# Editing a minibinder against the lactose phosphotransferase system repressor

The target is the lactose phosphotransferase system repressor from Streptomyces.

Target sequence: MKAEERQHRILALARLSGRVEVSSLAADFRVAPETIRRDLNDLARGGLVRRNHGGAYPVESAGFETSLAQRETHHVEAKRRIAAATVRLLGEAETVFIDEGYTHRLIAEMLPADRNLTVVTASLPTAAAVAEASGATVLLLGGKVRGRTLATVGSWTSQMLSSFVIDLAILGANGISREAGLTTPDPVVADVKAQAIRSSHRRVLLGIHTKFGAQSFCRFAKIGDFETIITDTGLSAAEAHRYSLHGPDVIRV

Starting binder: HMTKREQVIAQLNDVLDKQNVLFLKVMEEQGGRMTPEQRAELDRYSAEIMRLVRKLLRVVEEEAAQ

Here is the predicted structure of the unmutated complex.
């Protein structure tokens, strides 16, 4: 394996896990520890990682030194805190778009029963959660159901959504980046998200800290399109401030 | 040769198509004003859609447990 390819994979692992160790990388790549130390020094010289005792962490998560195992123990609880914080932002909204995803399903389960909300979604699990948990009216957007994602997609989905005025849109992304904006891997999913943004008065972005600095194939929005971003405390206060300079209030819960 | 999941998705897409056609007619041709008959028809589609959604989620869950 060439050093350039190895360094790209090391950086990807560091971004995924928040930290890498020389001993683990040496075992994984079947090279001497000194080879890994050289790779980490090269990456650090390029400003991509920061060295510490026996390893490194990526610059985008420089204030995040928590192990992968510790992050896993927080991910479900963090998503629950994010969901609860999002529900508190409903305000006077009567019509709410709720995106697909686990955290969005939690929001659907937490909606106040006494508000007579109308929930618009492309997500079958989200639609079912709204129908089971609240007195809200659920509107599942038309189009074709994708068996892999259990969500409706296509031009009919976007066309139907374009005929609504949505008070509040609650959206997620696969990547949240100051440089690339909001990204997702599938163009047809990106189209639905982009239409939800165009059809709404207020927009809230949510995502756990691991989404920040990540990038996928399709951009669907800019950071400035959102009034509020809700994440967990795994995103450092300094990094949250840098995102807030693009317009949104950034809430860490 | 369709799986149970694919059969339910096909049924769901059929009802979604009917809902979509009715909804767009109301919005584009009637300015969003539904007749009582159209509202009743849309309510029937919505109920059938939710029944099929629940069925589909059970099928997916059963497949994951196998």
């Amino acid at each position: 394996m060439k050093a350039e390819e190895r360094q790209h994979r090391i950086l990807a692992l560091a971004r995924l896990s928040g930290r890498v160790e020389v001993s683990s990388l040496a075992a994984d790549f079947r090279v001497a520890p000194e080879t890994i130390r050289r790779d980490l020094n090269d990456l650090a010289r390029g400003g991509l990682v920061r060295r510490n005792h026996g390893g490194a962490y990526p610059v985008e998560s420089a204030g995040f030194e928590t192990s992968l195992a510790q992050r896993e123990t927080h991910h479900v609880e963090a998503k629950r805190r994010i969901a609860a914080a999002t529900v508190r932002l409903l305000g006077e909204a009567e019509t709410v778009f709720i995106d697909e995803g686990y955290t969005h399903r939690l929001i659907a389960e937490m909606l106040p029963a006494d508000r007579n909300l109308t929930v618009v979604t492309a997500s079958l699990p989200t639609a079912a959660a709204v129908a089971e948990a609240s007195g809200a009216t659920v509107l599942l957007l038309g189009g074709k159901v994708r068996g892999r994602t259990l969500a409706t997609v296509g031009s009919w989905t976007s066309q139907m959504l374009s005929s609504f005025v949505i008070d509040l849109a609650i959206l997620g992304a696969n990547g949240i980046s100051r440089e690339a904006g909001l990204t997702t891997p599938d163009p047809v999913v990106a189209d639905v998200k982009a239409q939800a943004i165009r059809s709404s008065h207020r927009r809230v972005l949510l995502g756990i800290h691991t989404k920040f600095g990540a990038q996928s194939f399709c951009r669907f929005a800019k950071i400035g399109d959102f009034e509020t971003i809700i994440t967990d405390t795994g995103l450092s206060a300094a990094e949250a401030h840098r995102y807030s300079l693009h317009g949104p209030d950034v809430i860490r819960v | 040769h369709m799986t149970k999941r694919e059969q339910v998705i096909a049924q769901l897409n059929d009802v979604l198509d009917k809902q979509n056609v009715l909804f767009l007619k109301v919005m584009e041709e009637q300015g969003g004003r539904m007749t009582p008959e159209q509202r009743a028809e849309l309510d029937r589609y919505s109920a059938e859609i939710m029944r099929l959604v629940r069925k589909l989620l059970r099928v997916v869950e059963e497949e994951a447990a196998q």

All structures and binding outcomes here are computed predictions, and none has been measured.

## Around target P125, L140 and M160

Design 1 makes the edit L57W in the starting binder, our first template. L57, on helix 2, rests against target P125. How does L57W change affinity?

Prediction: It probably lowers it sharply. No reliable binding pose emerges, perhaps because tryptophan is too bulky for the space leucine fills.

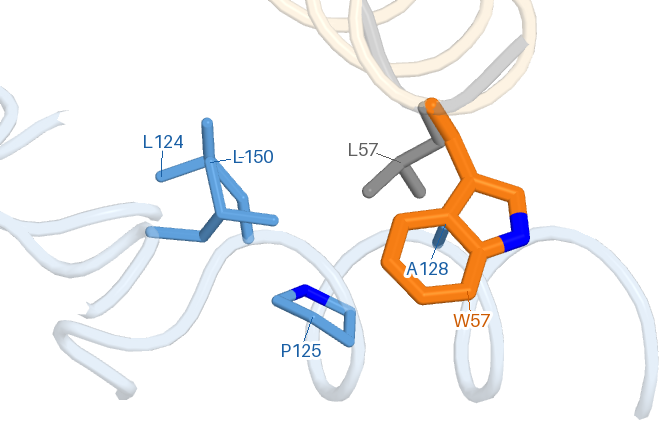
L57W is overlaid on the template's pose near target P125 and L150, with the old side chain gray, the new one orange and target residues blue. The close-ups each come from a single predicted structure, whose polar contacts are dashed; some don't hold up in repeat predictions, and the text doesn't count them.

Design 2 makes Q19R on helix 1, where glutamine grazes target L140 and M160. True or false: this design binds less tightly than the template.

Prediction: False; it binds far more tightly and becomes the template. R19 hydrogen-bonds to the backbone of L140 and lies against M160. Arginine's longer reach probably brings a hydrogen-bond donor within range.

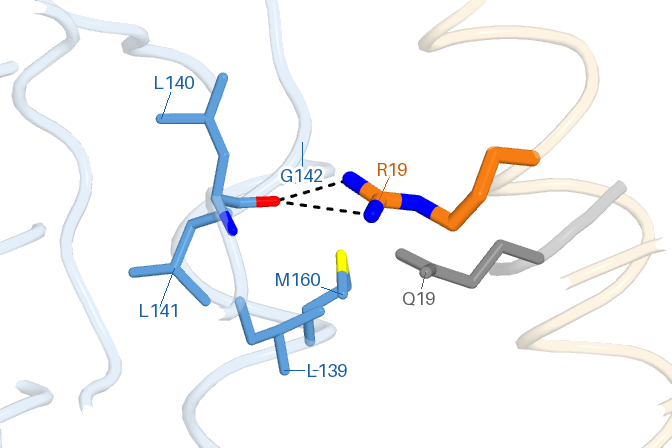
Q19R is shown with target L140 and M160.

Design 3 makes N20Y/F23T on helix 1. N20 contacts target W156, and F23 contacts target M160 and F164. Is binding improved or worsened?

Prediction: Much worsened. Y20 meets W156 and M160 and hydrogen-bonds to target Q159, but T23 has no lasting contact. Binder R19 also loses M160, and binder L24 loses W156. Removing the phenyl ring may outweigh anything tyrosine adds.

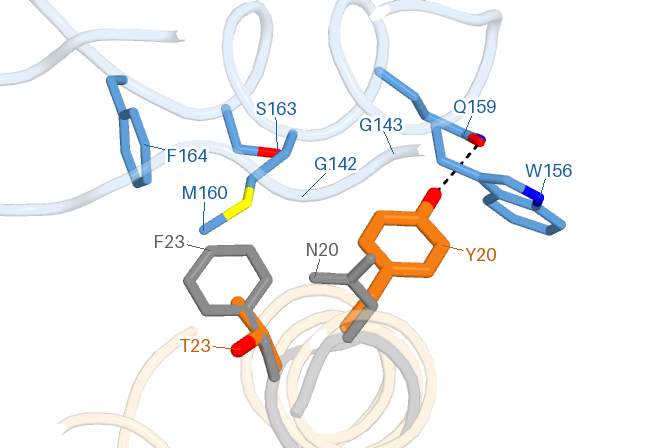
N20Y/F23T is shown with target W156, Q159, M160 and F164.

## Around target K144, V145 and L150

Design 4 makes N13W on helix 1. N13 lies against target K144 and hydrogen-bonds to the backbone of target V145. Is this a stronger or weaker binder than the template?

Prediction: Far weaker. W13 trades both contacts for target G143, while binder L12 loses V145 and binder D17 loses its salt bridge to K144. The large ring probably disrupts a close fit along this strand.

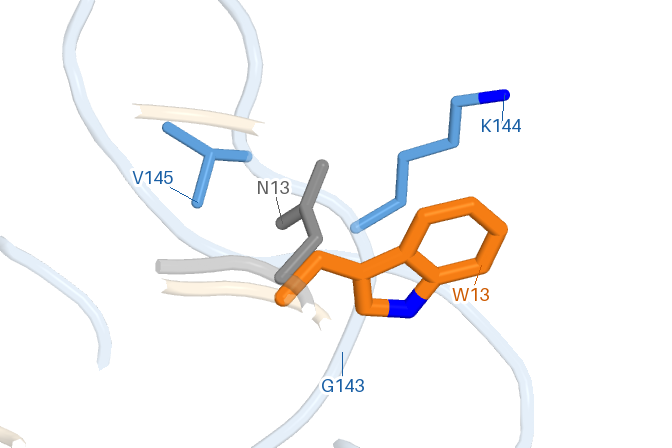
N13W appears beside target G143, K144 and V145.

Design 5 makes N13D/D17E, changing that same asparagine and the aspartate paired with target K144. How does affinity change?

Prediction: It probably stays about the same. D13 keeps asparagine's contacts, E17 makes no stable contact, and binder M50 gains target V138. The salt bridge therefore seems dispensable. The template is kept.

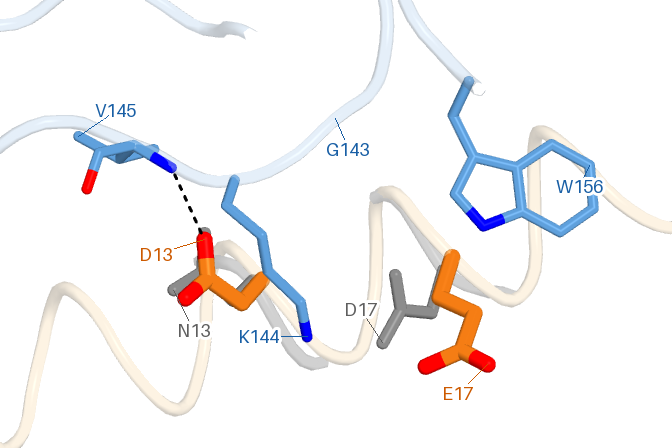
N13D/D17E appears beside target K144 and V145.

Design 6 makes L12R/V21L on helix 1. L12 touches target L124 and V145, and V21 touches target W156. True or false: it binds less tightly than the template.

Prediction: True, by a wide margin, and no dependable pose is found. Burying a charge among nonpolar side chains is the likelier cause, though neither edit is tested alone.

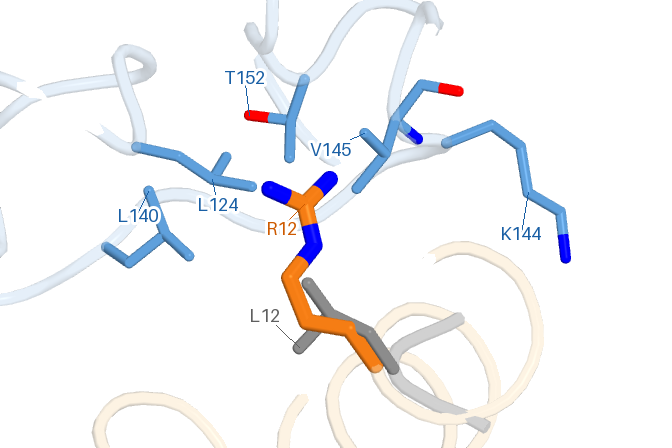
L12R is overlaid on the template's pose near target L124 and V145.

Design 7 makes M27R/L56R. M27, on helix 1, brushes target S163, while L56, on helix 2, sits against target L150. For binding, is this an improvement or a regression?

Prediction: A large regression. The binder cannot be placed with confidence. Arginine may be a poor partner for hydrophobic L150, but either edit could be responsible.

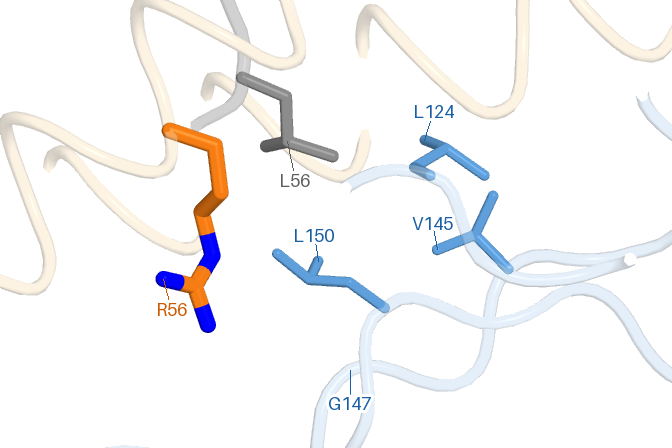
L56R is shown with target L124, V145 and L150.

## Around target W156 and F164

Design 8 makes L16V/L24R on helix 1. L16 lightly touches target L140 through G143, V145 and T152, and L24 leans on target W156 and Q159. Is the binder stronger or weaker?

Prediction: Much weaker. V16 contacts G142, R24 keeps only W156, and binder I9 shifts from V145 to target G147. The cost may come from the charge at 24 or from valine's poorer fit in a helix.

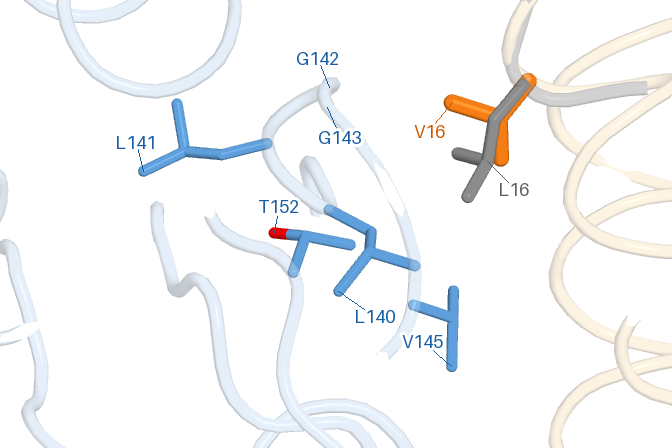
L16V appears with target G142, V145 and T152.

Design 9 makes V21M/F23Y. Binder V21 rests on target W156, and binder F23 on target M160 and F164. What happens to affinity?

Prediction: It probably falls. These contacts persist, Y23 adds a hydrogen bond to target S163, and binder M50 gains target V138, so the contacts do not explain the decline.

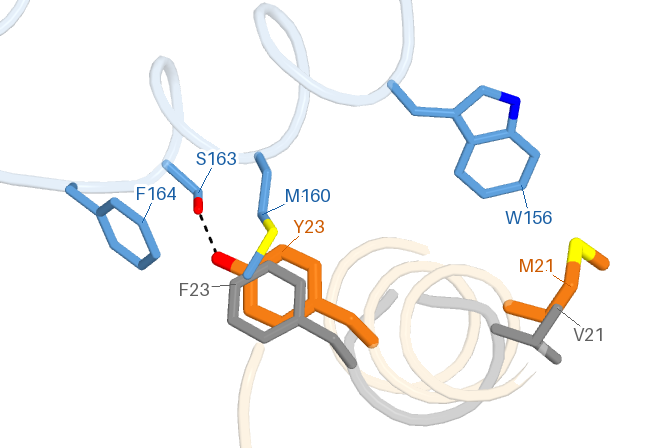
V21M/F23Y appears with target W156, M160, S163 and F164.

Design 10 makes F23V/A64N, replacing the ring against target M160 and F164 along with a helix 2 alanine that has no regular target partner. True or false: binding weakens.

Prediction: True, and greatly. Neither new residue holds a contact, and binder I9 loses target V145. As with F23T, the likely problem is a side chain too short to cover the hydrophobic patch.

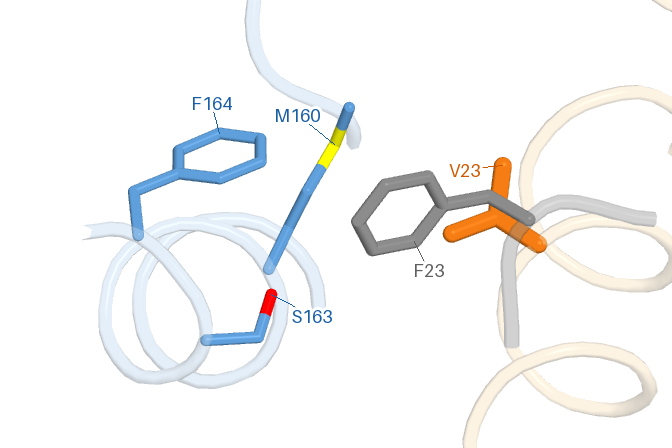
F23V is shown with target M160, S163 and F164.

## Around target A128, L139 and G147

Design 11 makes L42F/R54F on helix 2. L42 has no lasting target contact, and R54 only skims target E132. Is this an improvement or a regression in binding?

Prediction: An improvement, and both edits join Q19R in the template. F42 reaches target L139 and M160, while F54 covers target A128, A131 and E132. Binder M50 gains target V138, although binder R19 loses M160. The rings probably bury more nonpolar surface, but their separate contributions are unknown.

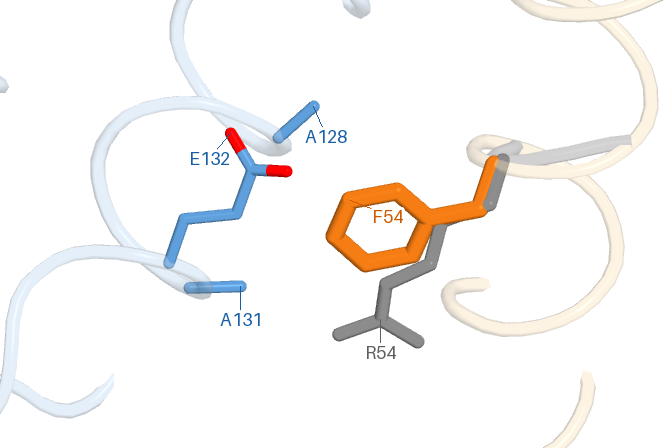
R54F is shown with target A128, A131 and E132.

Design 12 makes R5K on helix 1, where arginine hydrogen-bonds to the backbone of target G147. Is this binder stronger or weaker than the template?

Prediction: Neither, about on par. K5 keeps the bond and also rests against G147, while binder L24 picks up target Q159. Either long, positive donor seems to serve. The template retains R5.

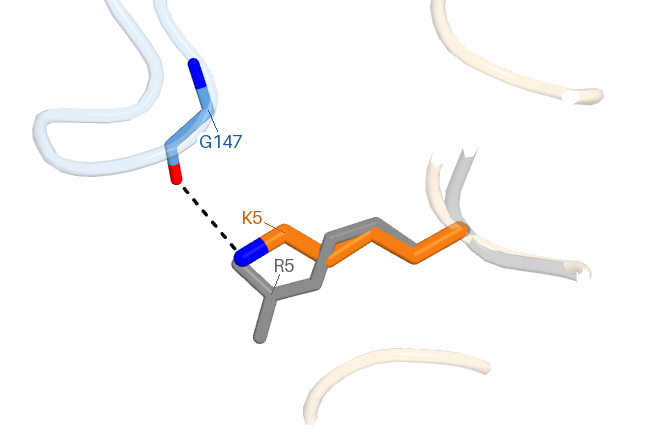
R5K appears beside target G147.

Design 13 makes F42I/I49R on helix 2. F42 contacts target L139 and M160, and I49 contacts target L140. How do these edits change affinity?

Prediction: They probably lower it greatly. No convincing pose remains. A charge against L140, the loss of the ring, or both could spoil this hydrophobic region.

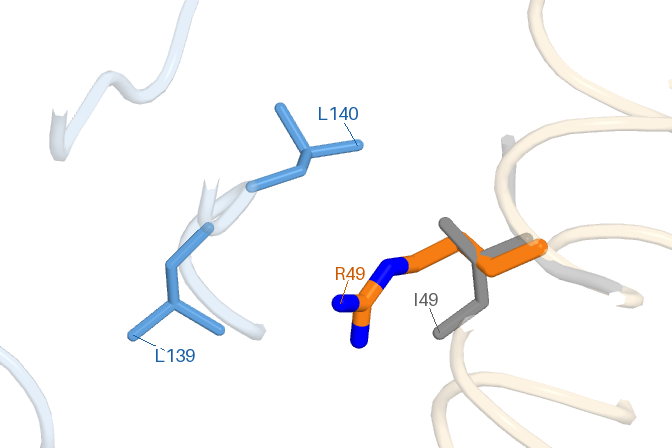
I49R is overlaid on the template's pose near target L139 and L140.

Design 14 makes V53M on helix 2, where valine sits against target L124. True or false: it binds less tightly than the template.

Prediction: True. M53 touches target L124, A127 and A128, but binder F42, I49 and M50 lose target L139, L140 and A127, respectively. The longer side chain may prop the helix away from the surface.

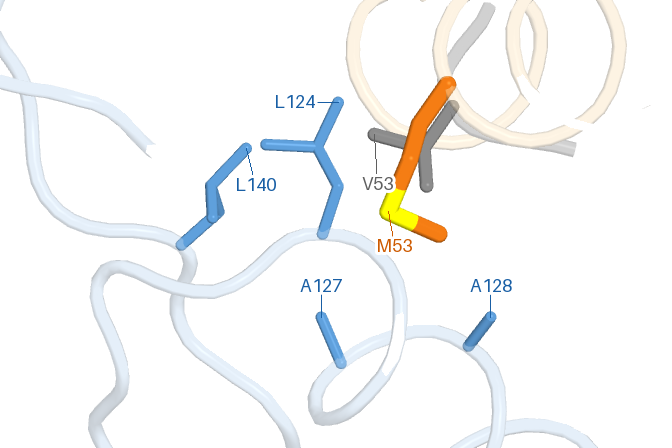
V53M is shown with target L124, A127, A128 and L140.

## Around target Q159, V138 and G142

Design 15 makes N20M/L24M on helix 1. In the template, both residues touch target W156. Does binding improve or regress?

Prediction: It improves, and this design becomes the template. M20 spans target W156 and M160, M24 meets target Q159, and binder D17 gains W156. Flexible, nonpolar methionine may suit this patch better than asparagine, though the gain belongs to the pair.

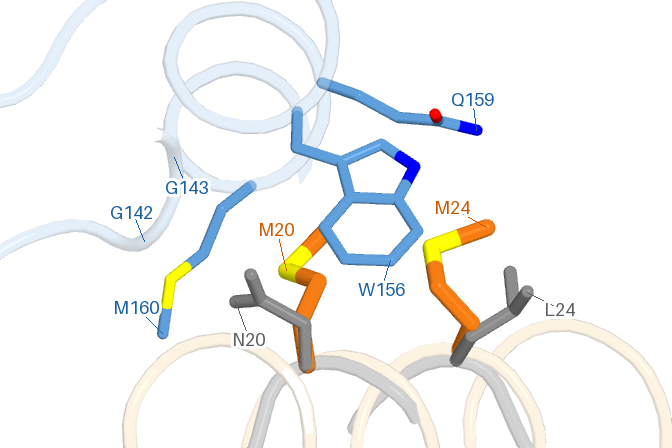
N20M/L24M appears with target W156, Q159 and M160.

Design 16 makes M50L on helix 2, where methionine contacts target A127 and V138. Is the result a stronger or weaker binder?

Prediction: Neither; it roughly matches the template, which keeps M50. L50 holds V138 without A127, suggesting that a shorter hydrophobic side chain suffices.

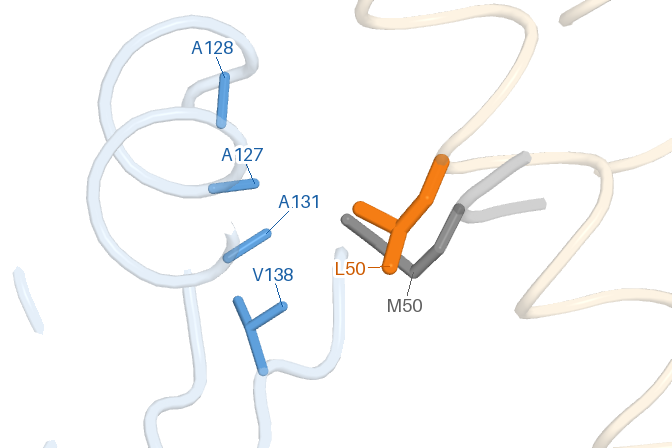
M50L is shown with target A127 and V138.

Design 17 makes L12V/L16S on helix 1. L12 rests on target V145, while L16 loosely borders target L140 through G143, V145 and T152. How does affinity respond?

Prediction: It probably changes little, and the template stands. V12 keeps V145, S16 grazes G142 and G143, and binder V60 loses target L150. Position 16 apparently needs little bulk, which casts more suspicion on L24R in design 8.

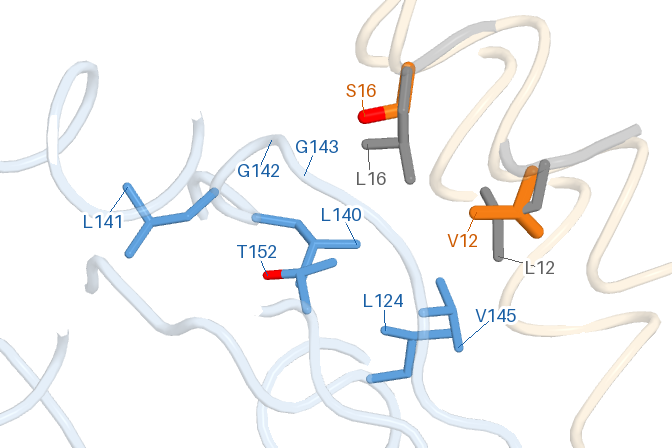
L12V/L16S appears with target G142, G143 and V145.

## The whole interface

Design 15 is the best overall, carrying Q19R/N20M/L24M/L42F/R54F. It is predicted to bind far better than the start, with a confidently modelled interface.

Final sequence: HMTKREQVIAQLNDVLDKRMVLFMKVMEEQGGRMTPEQRAEFDRYSAEIMRLVFKLLRVVEEEAAQ

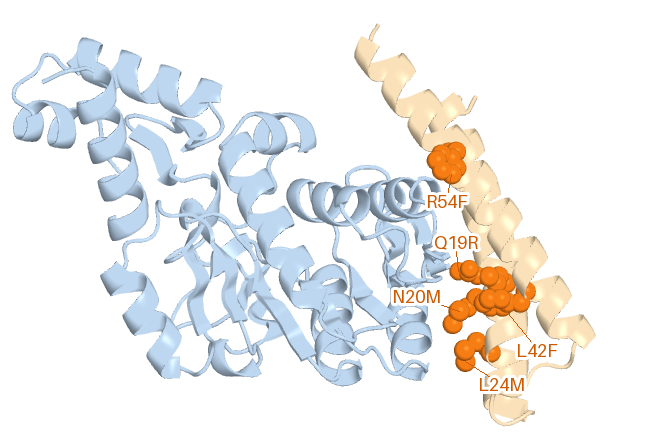
The final complex shows the target in pale blue, the binder in pale orange, and side chains that differ from the start as orange spheres.

The predictions favor broad hydrophobic contact supported by hydrogen bonds to the target's backbone. On binder helix 1, that means arginine at 19 to reach target L140, a small polar residue at 13 for the backbone of target V145, and aliphatic residues at 9 and 12 beside it. Phenylalanine at 23 and the methionine pair at 20 and 24 cover the target surface from W156 to F164.

On helix 2, they favor phenylalanines at 42 and 54 together, methionine or leucine at 50, and compact nonpolar residues at 49, 53, 56 and 57, facing target L140, L124, L150 and P125, respectively.

They disfavor extra bulk at binder positions 13, 53 and 57. Less certainly, since the evidence comes from paired edits, they argue against shrinking binder F23 or placing arginine at the nonpolar contacts made by positions 12, 24, 49 and 56.